# Mutations in a nanobody against a Panagrolaimus protein-tyrosine-phosphatase

The target was a protein-tyrosine-phosphatase from Panagrolaimus, or possibly one domain of it.

Target sequence: MKIVLVRFTVSKMATEKKFRCRKCRTDLFYDIHVQKHLRRNDESNELCAFNFLVAPLKWMSLDEYQGKISCPKCNEKLGQYIWGGRQCMGEVGLRCGRHIAPWIHIQKAKTDESSLSGVEVHAQLPPSMTVIPAAEAPMN

Starting nanobody, numbered sequentially along the chain: QVQLQESGGGLVQAGGSLRLSCAASGNTEYIYFMGWYRQAPGKEREFVAAITDEGIGSYADSVKGRFTISRDNAKNTVYLQMNSLKPEDTAVYYCASMEVNYWGQGTQVTVSS

In silico complex, binder last:
């Protein structure tokens, strides 16, 4: 049995970037909320380039098995979620195939990226966006 | 960091019930989504149920009406009440903190026909 690699995420360490709704500019998530995964069947351990798979955040309405993710301020459709997950399609030219669950996808085309200021880098995240640090599952 | 401790698994006859528990400890103040996944031998991990910090549950179609997820925030504990169990429910059940990919060790549930 192969153990799926789990990315370590630290919720109190905003590092470089935040992402806002392109339509209304409300903050949606930070770079630390982006979930990374290795491509399936990639012995070189290369990261999949598909984005943005995001940790589920409190502002998201995830009360069904699957559904749409809408901006909490302007209700613009941002993407979709599926608790049971799905196989990642990867990017054109670089297939993935890894099963990701839960699948929480926010489309790149619906967001604007901005760099964090020095003050923002040290600030605590709002409660609606807080994620605790992840730990890898045991490899056995 | 967060630690998850599962309990309540076992052997039960079809039609029976079990209640799984998952106690979370450590830095739990920002865990909003907790849930259960299961994995049978030779199969991919399958979603069972998830619950918000406000007590709203989401379920896989295969368990709706038979399983109930609940949460006691004061104890940082999530429960899975499994009724009307079927042999196809046989699996290792994993508790997970959804935001951060923390997983318990798993508890075996075996449903005999």
């Amino acid at each position: 049995m192969k153990i799926v690699l789990v990315r370590f995420t630290v919720s109190k360490m905003a590092t470089e970037k935040k992402f806002r709704c392109r339509k209304c500019r409300t903050d949606l998530f930070y770079d630390i909320h982006v979930q990374k995964h290795l491509r399936r069947n990639d012995e070189s351990n290369e990261l999949c380039a598909f984005n943005f798979l995001v940790a589920p955040l409190k502002w998201m309405s995830l009360d069904e098995y699957q559904g749409k993710i809408s901006c909490p301020k302007c209700n613009e459709k941002l993407g979709q979620y599926i608790w049971g997950g799905r196989q990642c399609m990867g990017e054109v030219g670089l297939r993935c195939g890894r099963h990701i669950a839960p699948w929480i996808h926010i489309q790149k085309a619906k967001t604007d990226e901005s760099s964090l200021s020095g003050v923002e880098v040290h600030a605590q995240l709002p409660p609606s966006m807080t994620v605790i640090p992840a730990a890898e599952a045991p490899m056995n | 960091q967060v630690q998850l401790q599962e309990s309540g698994g076992g052997l039960v006859q079809a039609g029976g019930s079990l209640r799984l528990s998952c106690a979370a400890s450590g830095n739990t103040e920002y865990i909003y989504f907790m849930g259960w996944y299961r994995q049978a031998p030779g199969k991919e991990r399958e979603f069972v149920a998830a619950i918000t910090d406000e007590g709203i549950g989401s379920y896989a179609d295969s368990v709706k009406g038979r399983f109930t997820i609940s949460r006691d925030n004061a104890k940082n504990t999530v429960y899975l009440q499994m009724n009307s169990l079927k042999p196809e429910d046989t699996a290792v059940y994993y508790c997970a903190s959804m935001e951060v990919n923390y997983w318990g060790q798993g508890t075996q549930v075996t449903v005999s026909s």

All structures and binding effects below are computed predictions, not measurements.

## Phe33 to arginine

The mutant with arginine in place of Phe33 behaved in the model as a severely compromised binder. In CDR1, the phenylalanine had rested against the target's Pro56, Leu57, Lys58, Leu62 and Trp83. The mutant could not be placed reliably, so its contacts offered no explanation. The starting design remained the incumbent.

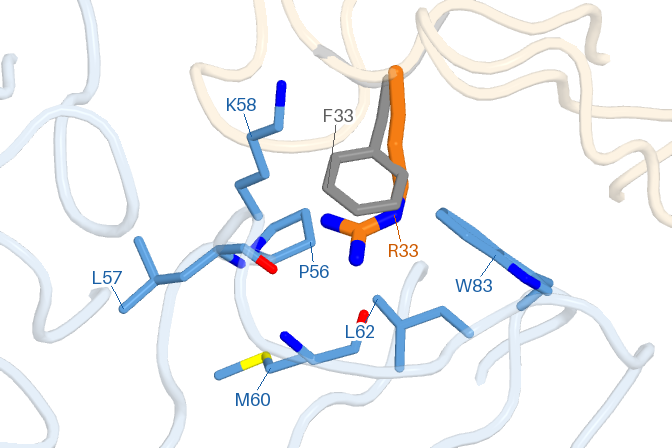
Arginine (orange) in place of Phe33 (gray), laid onto the earlier pose, with target residues (blue) including Pro56, Lys58 and Trp83. Only one of the repeated predictions is pictured each time, with dashes for its possible hydrogen bonds; the discussion ignores those that don't recur across predictions.

## Ser58 to valine, Met98 to leucine

With valine in place of Ser58 and leucine in place of Met98, the nanobody was predicted to bind more readily. The CDR2 serine had hydrogen-bonded to the backbone of the target's Leu62 and Asp63; valine instead lay against Asp63, Glu64, Tyr65 and Trp83. In CDR3, leucine kept methionine's contact with target Trp83 and added Pro56.

The binder shifted, its Glu44 gaining a salt bridge to target Arg40 and its Tyr32 losing a hydrogen bond to the Pro127 backbone. Better nonpolar packing around Trp83 may have outweighed the lost hydrogen bonds, though neither mutation could be credited alone. This mutant became the incumbent.

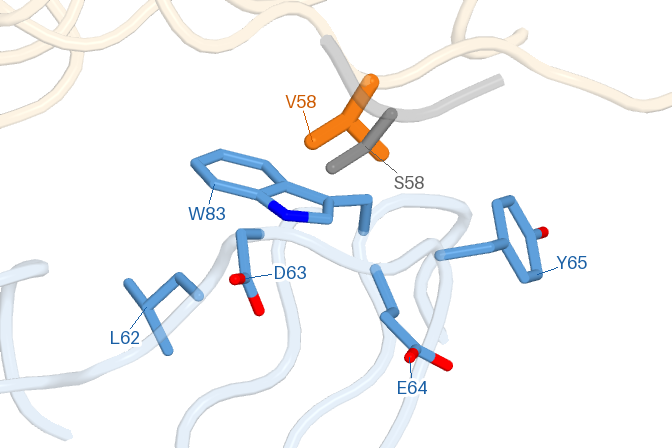
Valine in place of Ser58, with target Leu62 through Tyr65 and Trp83.

## Ala50 to leucine, Asn101 to valine

Leucine in place of Ala50, with valine in place of Asn101, meant a probable large impairment. Leucine met target Trp83 as alanine had, but the binder moved and its Val58 lost that ring. Valine at 101 gave up asparagine's faint contacts with target Gln35 and Ala134. Crowding at position 50 was a plausible but unproven cause, and both mutations were dropped.

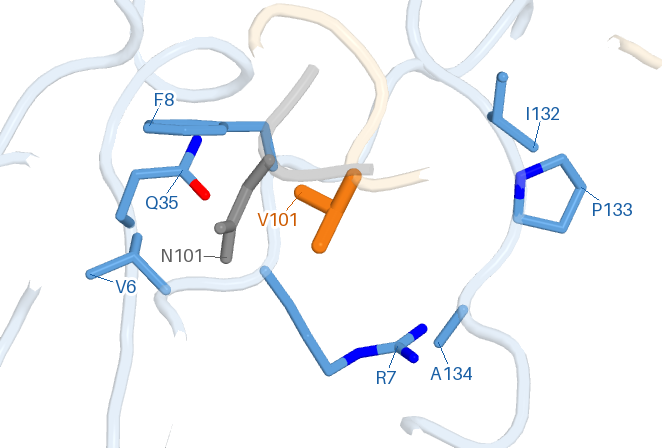
Valine in place of Asn101, with target residues including Gln35, Pro133 and Ala134.

## Tyr32 to asparagine, Phe33 to tyrosine

The binder was changed by asparagine in place of Tyr32 and tyrosine in place of Phe33, with no net effect on predicted binding. Despite some repositioning, residue 32 still met target Lys58, and the new aromatic ring retained Pro56, Leu57, Leu62 and Trp83. With the same partners engaged, little had apparently been gained or lost. The incumbent stayed.

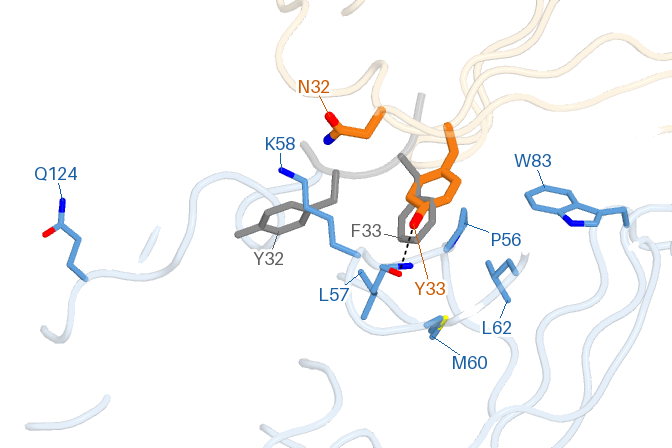
Asparagine in place of Tyr32 and tyrosine in place of Phe33, with target Pro56, Lys58, Leu62 and Trp83.

## Phe33 to arginine alongside Val58 and Leu98

Putting arginine in place of Phe33 in the incumbent gave a stronger predicted binder. Arginine preserved the ring's contacts with target Leu62 and Trp83 and formed hydrogen bonds to the backbone of Pro56, Leu57 and Met60. The binder resettled, and its Phe47 left target Gly84.

Arginine pairs a greasy stem with a tip that can donate to several carbonyls, which seemed to suit this loop. Since the same mutation had fared badly in the starting design, its benefit apparently depended on Val58, Leu98 or the pose they produced. It was carried forward.

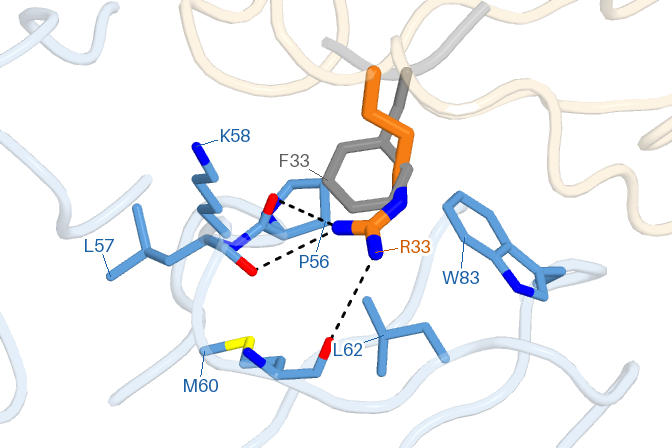
Arginine in place of Phe33, with target Pro56, Leu57, Met60, Leu62 and Trp83.

## Asn101 to tyrosine, Tyr102 to aspartate

Tyrosine in place of Asn101 and aspartate in place of Tyr102 were together predicted to weaken binding greatly. Residue 101 kept target Gln35 and added Ala55, while residue 102 lost a marginal contact with Pro127. In the altered pose, binder Asp53 gained a salt bridge to target Lys58, but Tyr30 parted from target Gln124 and Val58 from Glu64. These mixed changes did not clearly explain so large a decline. The mutant was discarded.

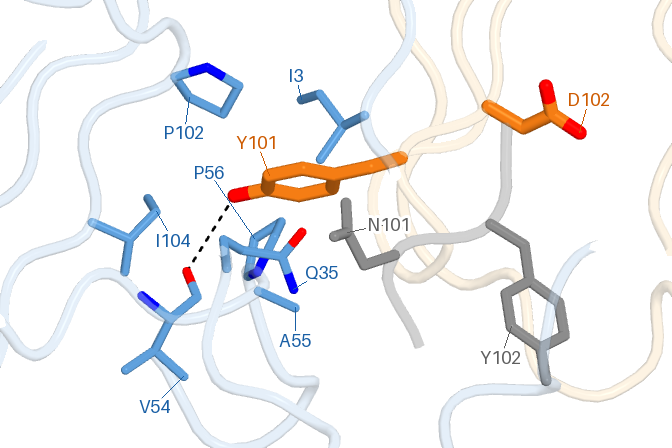
Tyrosine in place of Asn101 and aspartate in place of Tyr102, with target residues including Gln35, Ala55 and Pro56.

## Tyr30 to asparagine, Glu99 to asparagine

The mutant with asparagine in place of both Tyr30 and Glu99 was modeled as equivalent to the incumbent. Residue 30 lost the target's Ala123 and Gln124, and residue 99 exchanged Leu57 for a light brush with Ala55 and Pro56. As the binder moved, its Arg33 settled against target Pro56 and its Asp53 paired with Lys58, perhaps offsetting the losses. Neither mutation was kept.

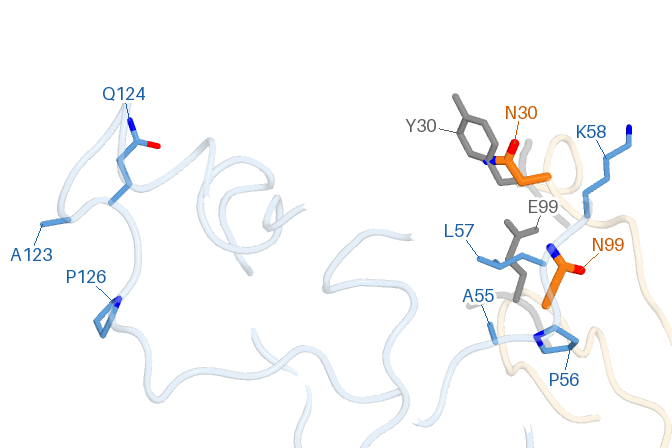
Asparagine in place of Tyr30 and Glu99, with target Ala55, Pro56, Leu57, Ala123 and Gln124.

## Glu99 to aspartate, Val100 to lysine

Given aspartate in place of Glu99 and lysine in place of Val100, the nanobody was expected to bind as before. In a shifted pose, the shorter acid lost target Leu57 and only grazed Ala55 and Pro56. Valine had leaned on target Pro126, whereas lysine skimmed Thr130. Tolerance of a new charge suggested that position 100 was not tightly buried. The incumbent stood.

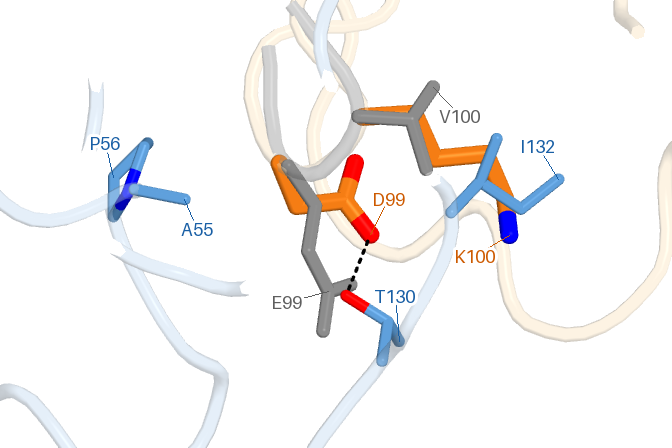
Aspartate in place of Glu99 and lysine in place of Val100, with the old binder laid onto the new pose beside target Ala55, Pro56, Thr130 and Ile132.

## Glu99 to aspartate

Aspartate in place of Glu99, on its own, was a probable wash. It again traded target Leu57 for slight contact with Ala55 and Pro56, and the binder's Tyr30 and Val100 slid off target Gln124 and Pro126. These contacts appeared dispensable, but removing them brought no advantage, and the mutation was set aside.

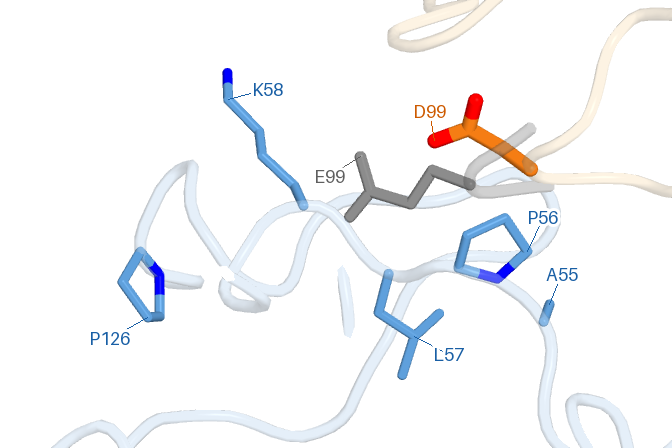
Aspartate in place of Glu99, with target Ala55 through Lys58 and Pro126.

## Tyr30 to methionine

Methionine in place of Tyr30 had no net effect on computed binding. The flexible nonpolar side chain met target Thr130 and Ile132 instead of Ala123 and Gln124, while binder Val100 lost Pro126 in the rearrangement. This stretch of the target seemed to offer interchangeable contacts and no firm anchor. Tyr30 was retained.

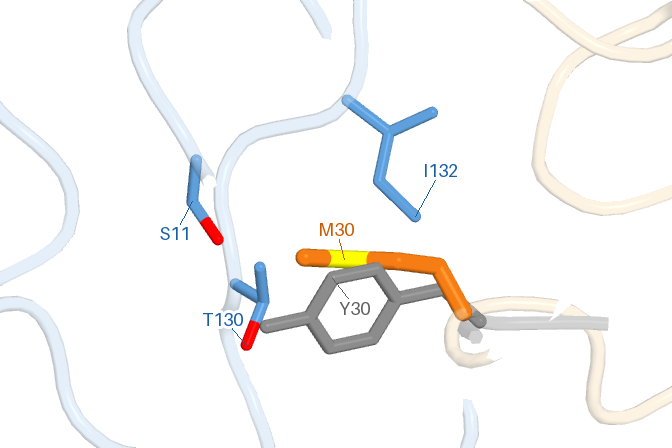
Methionine in place of Tyr30, with the old binder laid onto the new pose beside target Ser11, Thr130 and Ile132.

## Glu99 to asparagine, Val100 to threonine

With asparagine in place of Glu99 and threonine in place of Val100, the nanobody ended up a stronger predicted binder. Asparagine left target Leu57 and lightly touched Ala55 and Pro56. Threonine lost valine's contact with Pro126 and found no lasting partner. The binder shifted, its Tyr30 leaving target Gln124 and its Arg33 gaining packing against Pro56 while losing the hydrogen bond to Leu57.

The contacts did not explain the gain. Small, neutral polar side chains may have suited this loosely engaged loop, but Asn99 had also appeared in a mutant that brought no improvement, and Thr100 was never tested alone. The pair was adopted as the new incumbent.

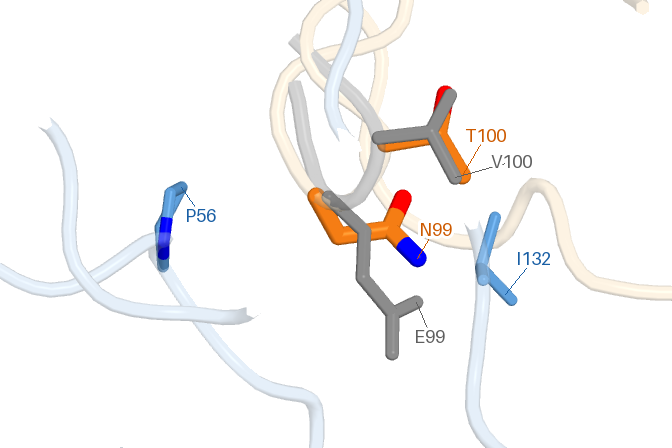
Asparagine in place of Glu99 and threonine in place of Val100, with the old binder laid onto the new pose beside target Pro56 and Ile132.

## Tyr59 to leucine

Leucine in place of Tyr59 was predicted to leave binding unchanged. The CDR2 tyrosine had only brushed target Tyr65, and leucine made no persistent contact, as might be expected at the rim of an interface. Binder Arg33 recovered its hydrogen bond to the Leu57 backbone without evident benefit. The incumbent was kept.

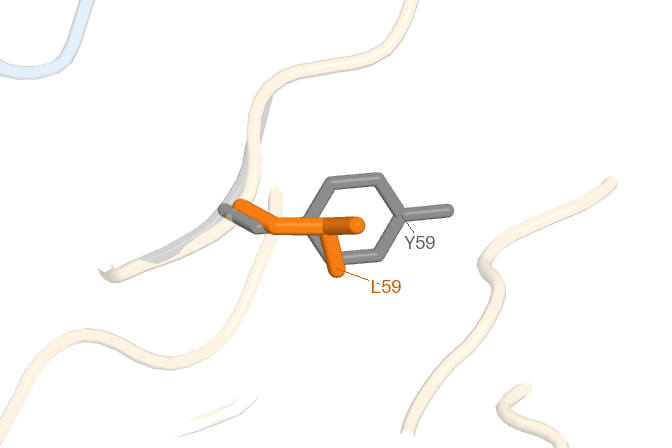
Leucine in place of Tyr59, with no target residue near enough to be drawn.

## Glu29 to aspartate, Val58 to isoleucine

The mutant with aspartate in place of Glu29 and isoleucine in place of Val58 behaved in the model as a much poorer binder. Neither acid at CDR1 position 29 engaged the target consistently. Isoleucine held target Asp63 and Trp83 but lost Glu64, although binder Leu98 gained target Pro102 and Asn99 sat more firmly against Pro56. The extra carbon at 58 may have spoiled a close fit, but an indirect effect from position 29 could not be excluded. Both mutations were rejected.

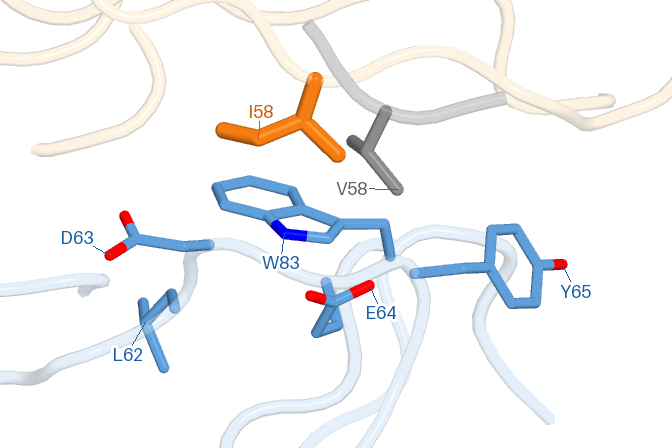
Isoleucine in place of Val58, with target Leu62 through Tyr65 and Trp83.

## Tyr32 to asparagine, Leu98 to valine

With asparagine in place of Tyr32 and valine in place of Leu98, the nanobody was predicted to bind far less readily. Residue 32 still met target Lys58, and binder Arg33 regained its hydrogen bond to Leu57. Valine kept target Trp83 and added Pro102, which the binder's framework Tyr37 lost.

Because Asn32 had been tolerated in an earlier pairing, suspicion fell on the shorter valine, which may have filled the space beside Trp83 less well. The differing backgrounds left this uncertain. The incumbent remained.

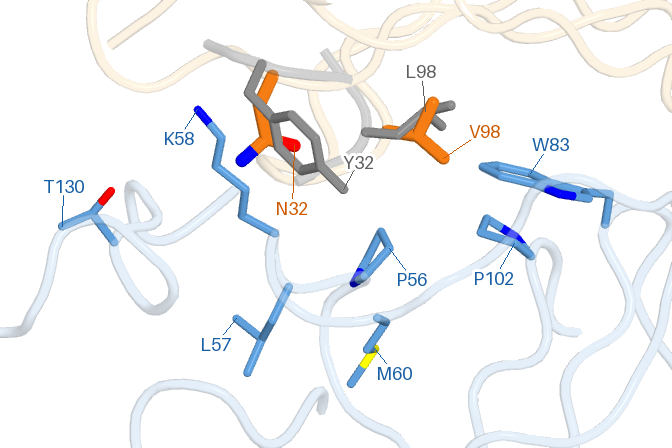
Asparagine in place of Tyr32 and valine in place of Leu98, with target residues including Lys58, Trp83 and Pro102.

## Ala50 to proline, Tyr102 to leucine

Proline in place of Ala50, with leucine in place of Tyr102, amounted to a probable severe impairment. Alanine had sat against target Trp83, whereas the tyrosine no longer had a regular partner. No dependable arrangement emerged for the mutant. Proline lacks a backbone amide hydrogen and could have distorted the strand at the start of CDR2, though the leucine might also have contributed. Neither was retained.

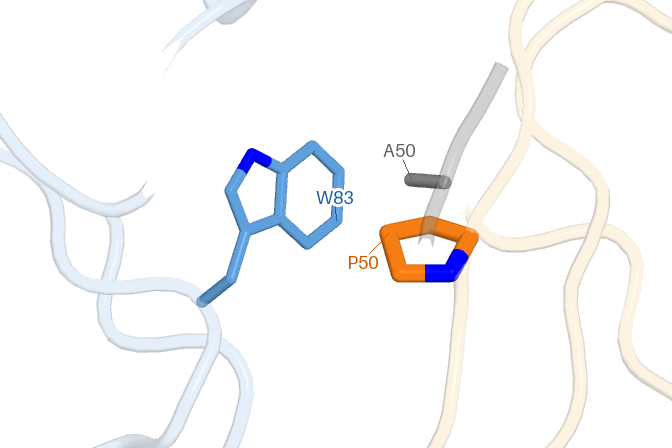
Proline in place of Ala50, with target Trp83.

## The resulting design and what the target favored

The best design carried Arg33, Val58, Leu98, Asn99 and Thr100. Its interface was modeled with confidence, and its predicted binding far surpassed that of the starting nanobody.

Final sequence: QVQLQESGGGLVQAGGSLRLSCAASGNTEYIYRMGWYRQAPGKEREFVAAITDEGIGVYADSVKGRFTISRDNAKNTVYLQMNSLKPEDTAVYYCASLNTNYWGQGTQVTVSS

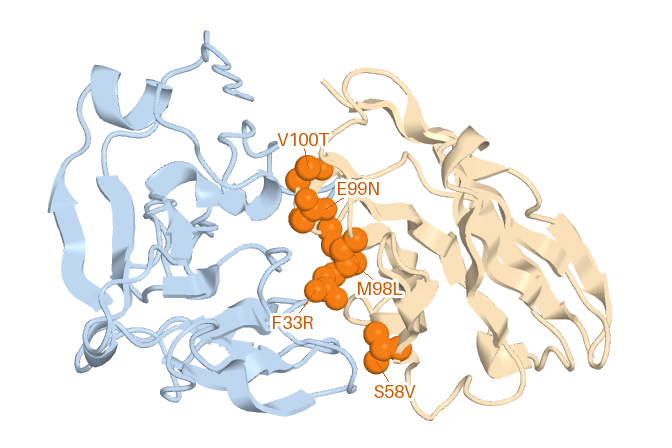
The final complex, with the target pale blue, the binder pale orange and the side chains that differ from the start as orange spheres.

The predictions favored a close nonpolar fit around target Trp83, supplied by the binder's Phe47, Ala50, Val58 and Leu98, with Tyr37 hydrogen-bonding to the tryptophan's backbone. Once Val58 and Leu98 were present, they favored arginine at 33, lying against target Pro56 and Leu62 and bonding to the Met60 backbone. Binder Tyr32 met target Lys58, and Ile56 met Asp63. The framework, never varied, also paired Glu44 with target Arg40 and Gln39 with Asn140, and set Tyr94 against Met139 and Trp103 against Pro138.

Binder positions 30, 59, 99 and 100 appeared tolerant, with the neutral polar pair Asn99 and Thr100 preferred. The predictions argued against leucine or proline at 50, isoleucine at 58, valine at 98 and replacement of Asn101 or Tyr102, although each was tested only alongside another mutation. Above all, they favored keeping the side chains around Trp83 precisely sized, since even a one-carbon change there accompanied a large computed loss.